# Changes to an antibody Fv against ComN

The target is the post-transcriptional regulator ComN from Bacillaceae.

Target sequence: MNSQLISEWKPQLGRVIDSKVNELIYLGYNEATSERVWQCLLKKVWKKDGAMPLHQIVEDILHLKPHIFMSYMTQLAYQSDDLEGAIAGVLSD

Starting heavy and light chains, each numbered sequentially: VH: QVQLQQPGAELVKPGASVRLSCKASGYTFTGFEIYWVRQRPGQGLQSIGGILIQFGVPNFNERFKTKATLTVDKSSSIAYLQLNSLTSEDSAVYYCTRGDHNEPPFALKYWGQGTLVTVSA VL: DIQMTQTTSSLSASLGDRVTISCRASQDISNYLNWYQQKPDGTVKLLIYYTKNLHSGVSSRFSGSGSGTDYSLTIKNLEQEDIATYFCQQSLARLFTFGGGTKLEIK

The two are predicted to dock like this:
């Protein structure tokens, strides 16, 4: 059985994720971090934590396109604007 | 709808600085990037750089890193391009533009009308 | 930087013609190639994105093709309103770059 939940594979994917981060940074997408790439894949590519074989997960990581990553970043920026307002209200003491 | 408003022209003296504005409307300003593009007379389009508004970190064309500064005023929805130490070589039209990250690839769908900067003694 | 080359700077054609404008990248850009039209008044608009996708509201007389480093824009049934300069642009790298432009004139 080669399939496990995507989240269960994550500890084995560090080098692959780092390779994608380095590629994105090389192309000028300096917002890339391992956590942002991982969350981008979860939110934009996989959509849920399903069972998948390792080779498919590695393929999906390596094929993550810069515009998909930046679509996630603009979505995150929009949500972060709402969160910053809420945090500022809580922390203003 | 989405609009990027720029002043039509700026006349400046050599050695001075100028700050060009790009007023955005019709969308959530902080959720997108603004890019700046230069076109010198009779020449093609040249990327200056861009800035993802929410995070404020610019990405510059290397040849403009000392010539230009990109800033934003989030509350007024205005992006700024400041040009320093102007010479006649900086005389050009300067466009601001915005891409749409939800359509692959980064396509520059919205353009300002451009600001003509003239540097003359 | 990824350099974009349009070797033809000016192209002259007749109404009703089919014209093709070429664009070459200094490296494989994986179909991250867009086309823009700049009218004589300076107005710039998107025509084609991701090599071959027609932007909303753009005439089907325009089409794009290519892969790797070599791309082209084709205009069929040339009309007077097509008098413009056409630019390719790579969007693989965050710092995108434009070709030098191809000015289309009607003879």

All structures and outcomes here are computed predictions, not measurements, and real binding may differ.

## Step 1

The first change is light Leu92→Gln in CDR-L3, where leucine rests against target Leu27 and hydrogen-bonds through its backbone to target Tyr29. The variant is predicted to engage the target less strongly than the reference, here the starting design.

Glutamine keeps both contacts, and heavy Leu52 reaches target Glu31. A polar amide probably suits the neighbouring target leucine less well.

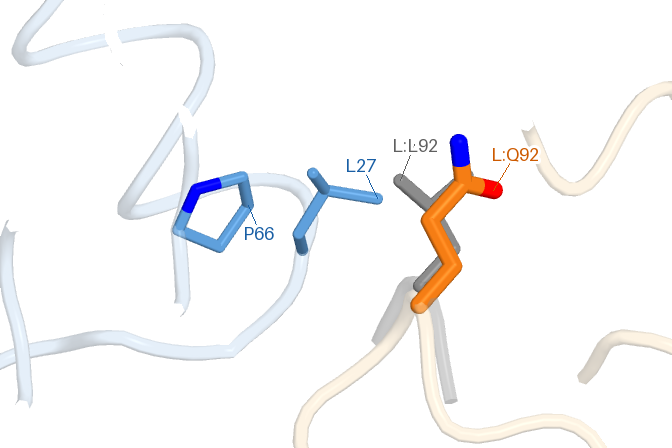
Light Leu92→Gln, with the old side chain gray, the new one orange, and target Leu27 and Pro66 blue. Dashes in these pictures mark polar contacts in a single prediction; only those that persist from model to model count as bonds in the text.

## Step 2

In heavy Gln54→Gly/Phe106→Met, the original CDR-H2 glutamine touches target Ala77 and hydrogen-bonds to Glu84, while the CDR-H3 phenylalanine meets target Tyr29, His67 and Met70. Predicted affinity rises, and this variant becomes the reference.

Gly54 only grazes target Ala77 and Leu83, and Met106 lies against target Tyr29. These sparser contacts do not explain the gain, and neither change can be credited alone.

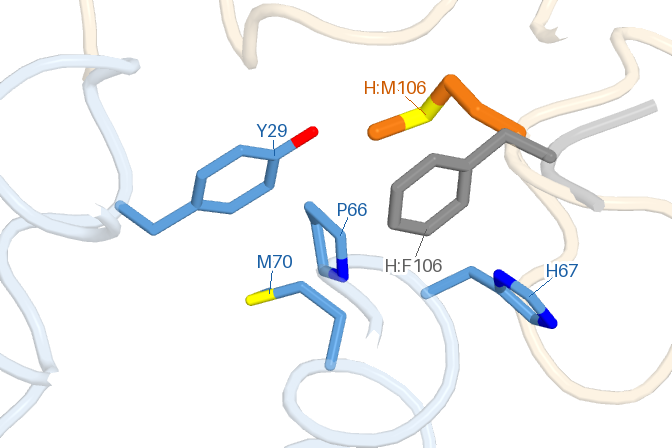
Heavy Phe106→Met beside target Tyr29, Pro66, His67 and Met70.

## Step 3

Heavy Gly31→Asp/light Tyr50→His alters two peripheral residues: the glycine brushes target Thr74 and Tyr78, and the tyrosine target Lys65. Modelled binding is weaker than that of the reference.

Asp31 stays as marginal as glycine and His50 has no lasting contact, although heavy Phe55 gains target Leu76. Adding a charge without a partner may be part of the cost.

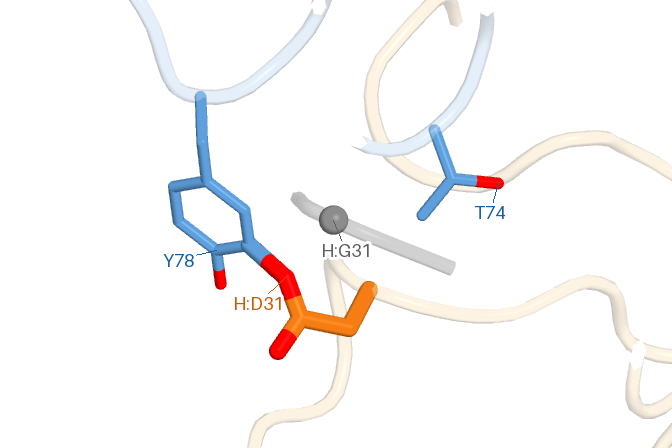
Heavy Gly31→Asp near target Thr74 and Tyr78.

## Step 4

Heavy Gly31→Asn/light Leu92→Tyr replaces the glycine near target Thr74 and Tyr78 and the leucine against target Leu27. This variant is expected to bind less strongly than the reference.

Asn31 now leans on target Tyr78, and Tyr92 keeps the leucine's contacts, so the contacts offer no clear cause. Both positions may simply prefer their original shapes.

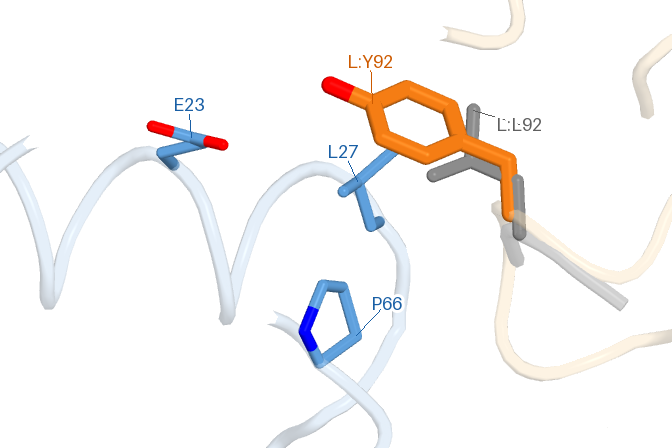
Light Leu92→Tyr with target Glu23, Leu27 and Pro66.

## Step 5

In heavy Thr30→Glu/Leu52→Ile, the CDR-H1 threonine skims target Ala77 and Tyr78, and the CDR-H2 leucine sits on target Thr74. Predicted affinity is about level, and the reference stays.

Glu30 settles against target Tyr78, while Ile52 meets target Glu31 and Met70. The pair seems to trade contacts for others of similar worth.

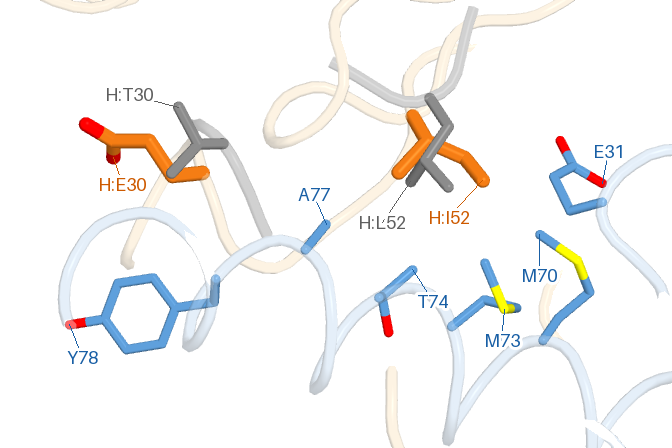
Heavy Thr30→Glu/Leu52→Ile with target Glu31, Met70, Thr74 and Tyr78.

## Step 6

The changes are heavy Phe55→Trp/heavy Pro105→Asn/light Arg94→His. Phe55 contacts target Glu31, Arg36, Met73, Ala77 and Leu83, and Pro105 contacts target His67. Arg94 makes backbone hydrogen bonds to target Leu27 and Tyr29, lies along Gly28, Tyr29 and Met70, and forms a salt bridge with Glu31. Computed binding is on par with that of the reference, which is kept.

Trp55 covers target Met73, Leu76 and Ala77 and hydrogen-bonds to the Met73 backbone, while Asn105 hardly reaches the target. His94 keeps the backbone bonds without the salt bridge. New contacts, including a backbone bond from heavy Pro104 to target His67, may offset the losses.

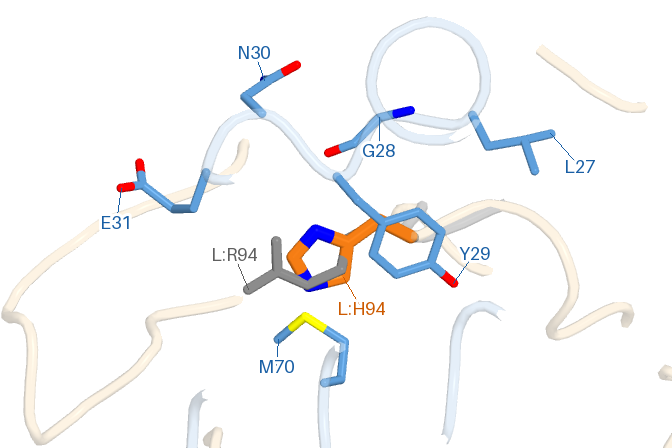
Light Arg94→His along target Leu27 to Glu31.

## Step 7

Heavy Phe55→Leu/heavy His101→Pro/light Arg94→Ala replaces the broadly contacting ring, a histidine on target Met70 and Ser71, and the arginine paired with target Glu31. The variant is predicted to hold the target less strongly than the reference does.

Pro101 adds target Thr74, but Leu55 retains only target Ala77, and Ala94 cannot form the salt bridge. The smaller side chains at these last two positions plausibly account for the loss.

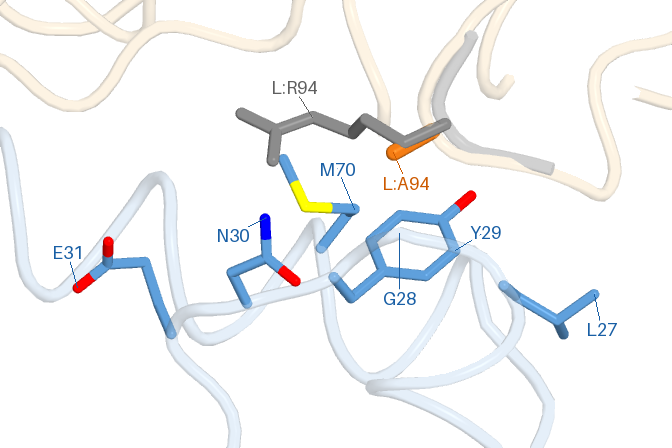
Light Arg94→Ala with target Leu27 to Glu31 and Met70.

## Step 8

Light Arg94→Thr changes only the arginine that runs along the target's Leu27 to Glu31 loop. Predicted affinity falls sharply.

The complex has no reliably predicted arrangement, so new contacts cannot be read. Threonine lacks arginine's reach and charge, and its branching next to the backbone might also disturb the hydrogen bonds between the loops.

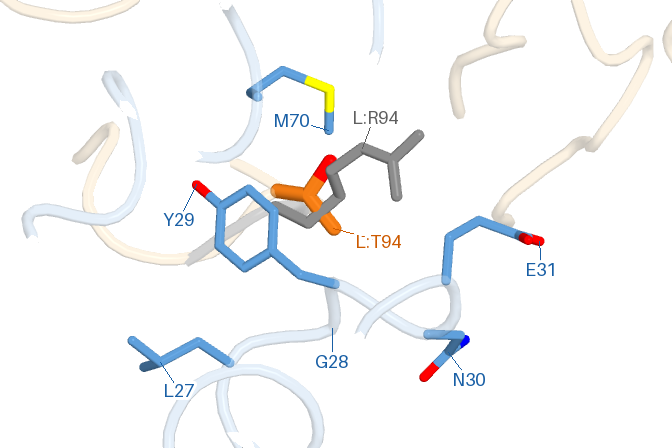
Light Arg94→Thr near target Leu27, Gly28, Tyr29 and Glu31.

## Step 9

Heavy Phe55→Leu/Met106→Leu replaces the ring against target Met73, Ala77 and their neighbours, and the methionine against target Tyr29. Modelled binding is weaker than the reference's.

Leu55 again holds only target Ala77, and Leu106 makes no stable contact. Hydrophobicity alone appears insufficient, since leucine has neither a ring's breadth nor methionine's flexible length.

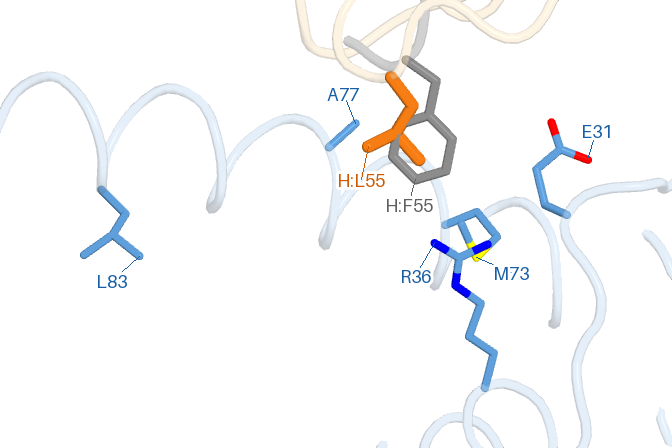
Heavy Phe55→Leu among target Glu31, Arg36, Met73, Ala77 and Leu83.

## Step 10

In heavy Glu33→Ala/Asn102→Pro, the glutamate grazes target Met70 and the asparagine hydrogen-bonds to target Ser71. The variant is expected to engage less strongly than the reference.

Ala33 falls out of contact, Pro102 loses the hydrogen bond, and heavy His101 leaves target Met70. Proline's restricted backbone may distort CDR-H3, though its effect is not isolated.

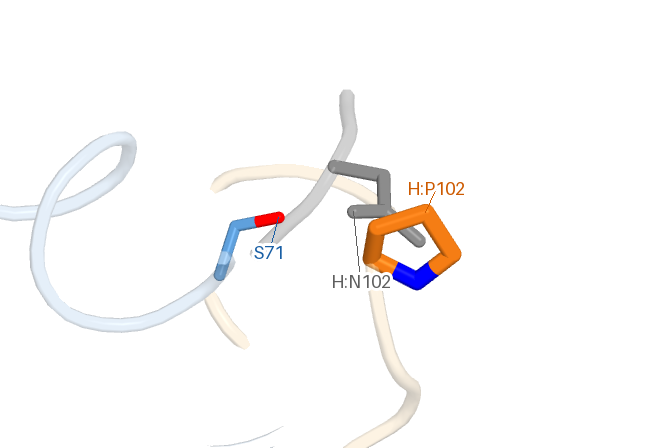
Heavy Asn102→Pro beside target Ser71.

## Step 11

The changes are heavy His101→Val/heavy Pro105→Gly/light Ser30→Asp. The histidine touches target Met70 and Ser71, the proline touches target His67, and the CDR-L1 serine has no consistent partner. Predicted affinity improves, making this the new reference.

Val101 keeps the histidine's contacts and adds target Thr74, while Gly105 disengages. Asp30 forms a salt bridge with target Lys65, and light Tyr32 gains target Pro66. The charge pair is a plausible contributor, but the three effects cannot be separated.

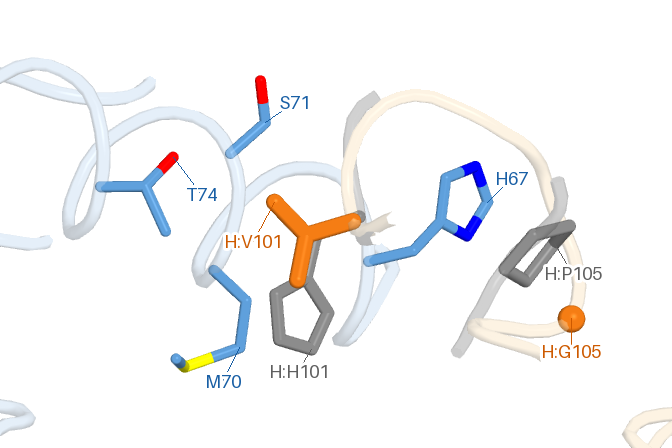
Heavy His101→Val/Pro105→Gly with target His67, Met70, Ser71 and Thr74.

## Step 12

Heavy Val101→Asn/Asn102→Gln alters the valine on target Met70, Ser71 and Thr74 and the asparagine bonded to Ser71. Computed binding roughly matches that of the reference, which stands.

Asn101 and the heavy Gly31 backbone both hydrogen-bond to target Thr74, while Gln102 loses contact. Polar bonds to the threonine may compensate for what is given up.

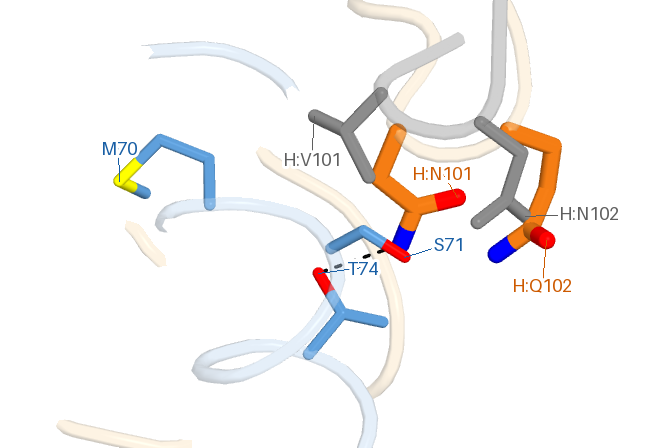
Heavy Val101→Asn/Asn102→Gln with target Met70, Ser71 and Thr74.

## Step 13

Heavy Met106→Glu changes a methionine that, in the current reference, nestles against target Pro66, His67 and Met70. The variant is predicted to engage the target far less strongly.

Glu106 merely brushes target Met70. This largely nonpolar patch probably cannot repay the cost of stripping water from a carboxylate.

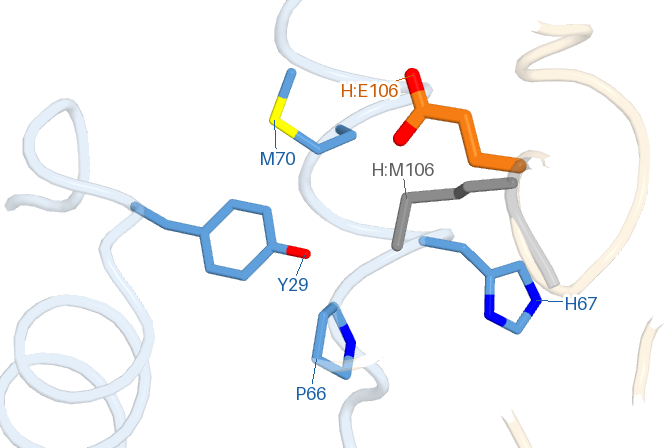
Heavy Met106→Glu beside target Tyr29, Pro66, His67 and Met70.

## Step 14

In light Asp30→Glu/Ala93→Arg/Arg94→Asn, the original aspartate and arginine pair with target Lys65 and Glu31 respectively, and the alanine skims target Leu27 and Tyr29. Predicted affinity shows a large loss.

Arg93 contacts target Tyr26 and Leu27, and Asn94 keeps the backbone bond to Leu27, but both salt bridges vanish, which is the likely cause. Glu30 finds no partner despite keeping its charge, suggesting that placement matters.

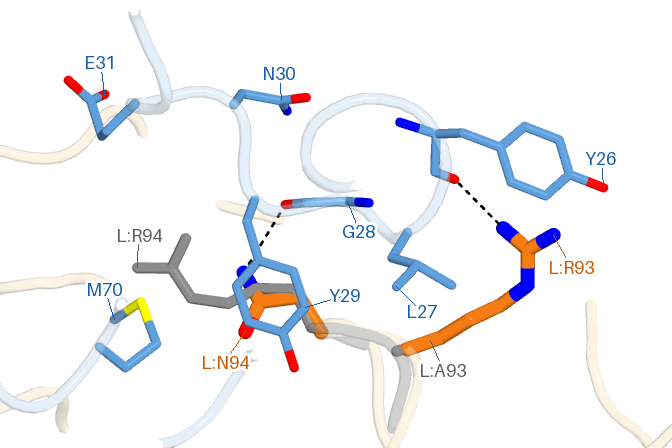
Light Ala93→Arg/Arg94→Asn along target Tyr26 to Glu31.

## Step 15

Heavy Thr28→Trp/heavy Gly54→Leu/light Ala93→Asn enlarges three residues. The threonine rests on target Tyr78, the glycine grazes target Ala77, and the alanine lies near target Leu27 and Tyr29. Modelled binding is much weaker than that of the reference.

Trp28 spreads over target Ala77, Tyr78 and Asp81, hydrogen-bonding to the last, Leu54 presses on Ala77, and Asn93 stays marginal. Meanwhile heavy Phe55 loses target Ala77, and heavy Val101 loses target Ser71. The added bulk may displace better contacts.

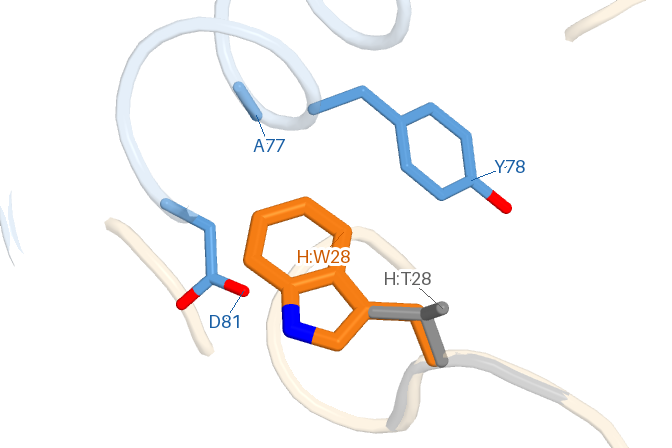
Heavy Thr28→Trp with target Ala77, Tyr78 and Asp81, the old binder overlaid on the new pose.

## Step 16

Heavy Asn102→Gly removes the CDR-H3 side chain that hydrogen-bonds to target Ser71. The variant is predicted to engage the target more strongly than the reference and replaces it.

Gly102 lightly touches target His67, Met70, Ser71 and Thr74. Light Ser91 gains a backbone bond to target Tyr29, while heavy Val101 loses target Ser71 and Thr74, and light Arg94 loses target Met70. Glycine's small size and flexibility may let the loop settle in a way that asparagine, glutamine and proline do not.

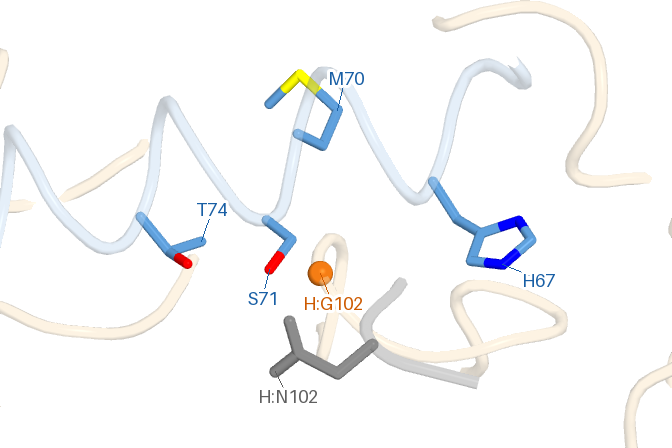
Heavy Asn102→Gly with target His67, Met70, Ser71 and Thr74.

## The final design and what ComN favors

The best design overall is: VH: QVQLQQPGAELVKPGASVRLSCKASGYTFTGFEIYWVRQRPGQGLQSIGGILIGFGVPNFNERFKTKATLTVDKSSSIAYLQLNSLTSEDSAVYYCTRGDVGEPGMALKYWGQGTLVTVSA VL: DIQMTQTTSSLSASLGDRVTISCRASQDIDNYLNWYQQKPDGTVKLLIYYTKNLHSGVSSRFSGSGSGTDYSLTIKNLEQEDIATYFCQQSLARLFTFGGGTKLEIK

It carries heavy Gln54→Gly/His101→Val/Asn102→Gly/Pro105→Gly/Phe106→Met and light Ser30→Asp. Its predicted binding is far stronger than the starting design's, and its interface is confidently modelled.

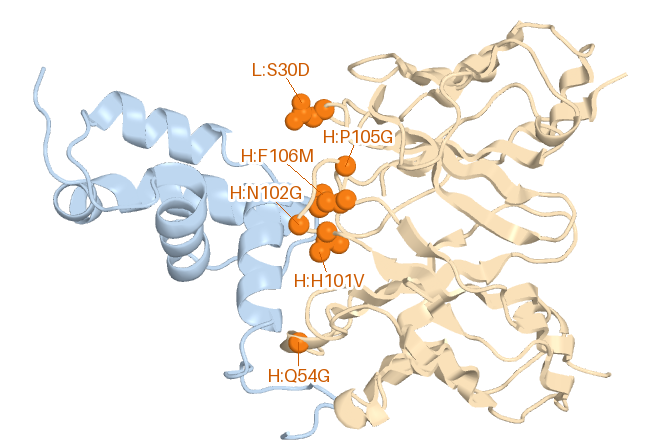
The final complex, with the target pale blue, the binder pale orange and the changed side chains as orange spheres.

On the light chain, the predictions favor Leu92 against target Leu27 and Arg94 paired with target Glu31, with CDR-L3 backbone bonds securing that target loop. Light Tyr32 covers target Pro66 and His67, and a short acid at light 30 meets target Lys65.

On the heavy chain, they favor an aromatic at 55 against target Met73, Leu76 and Ala77, and a flexible, nonpolar methionine at 106 against target Pro66, His67 and Met70. Glycine suits heavy 102, while heavy 101 appears to accept valine or asparagine.

They argue most clearly against glutamate at heavy 106, threonine at light 94 and glutamine at light 92. Combined changes also caution against leucine at heavy 55, proline at heavy 102 and extra bulk at heavy 28 and 54, even when that bulk adds contacts.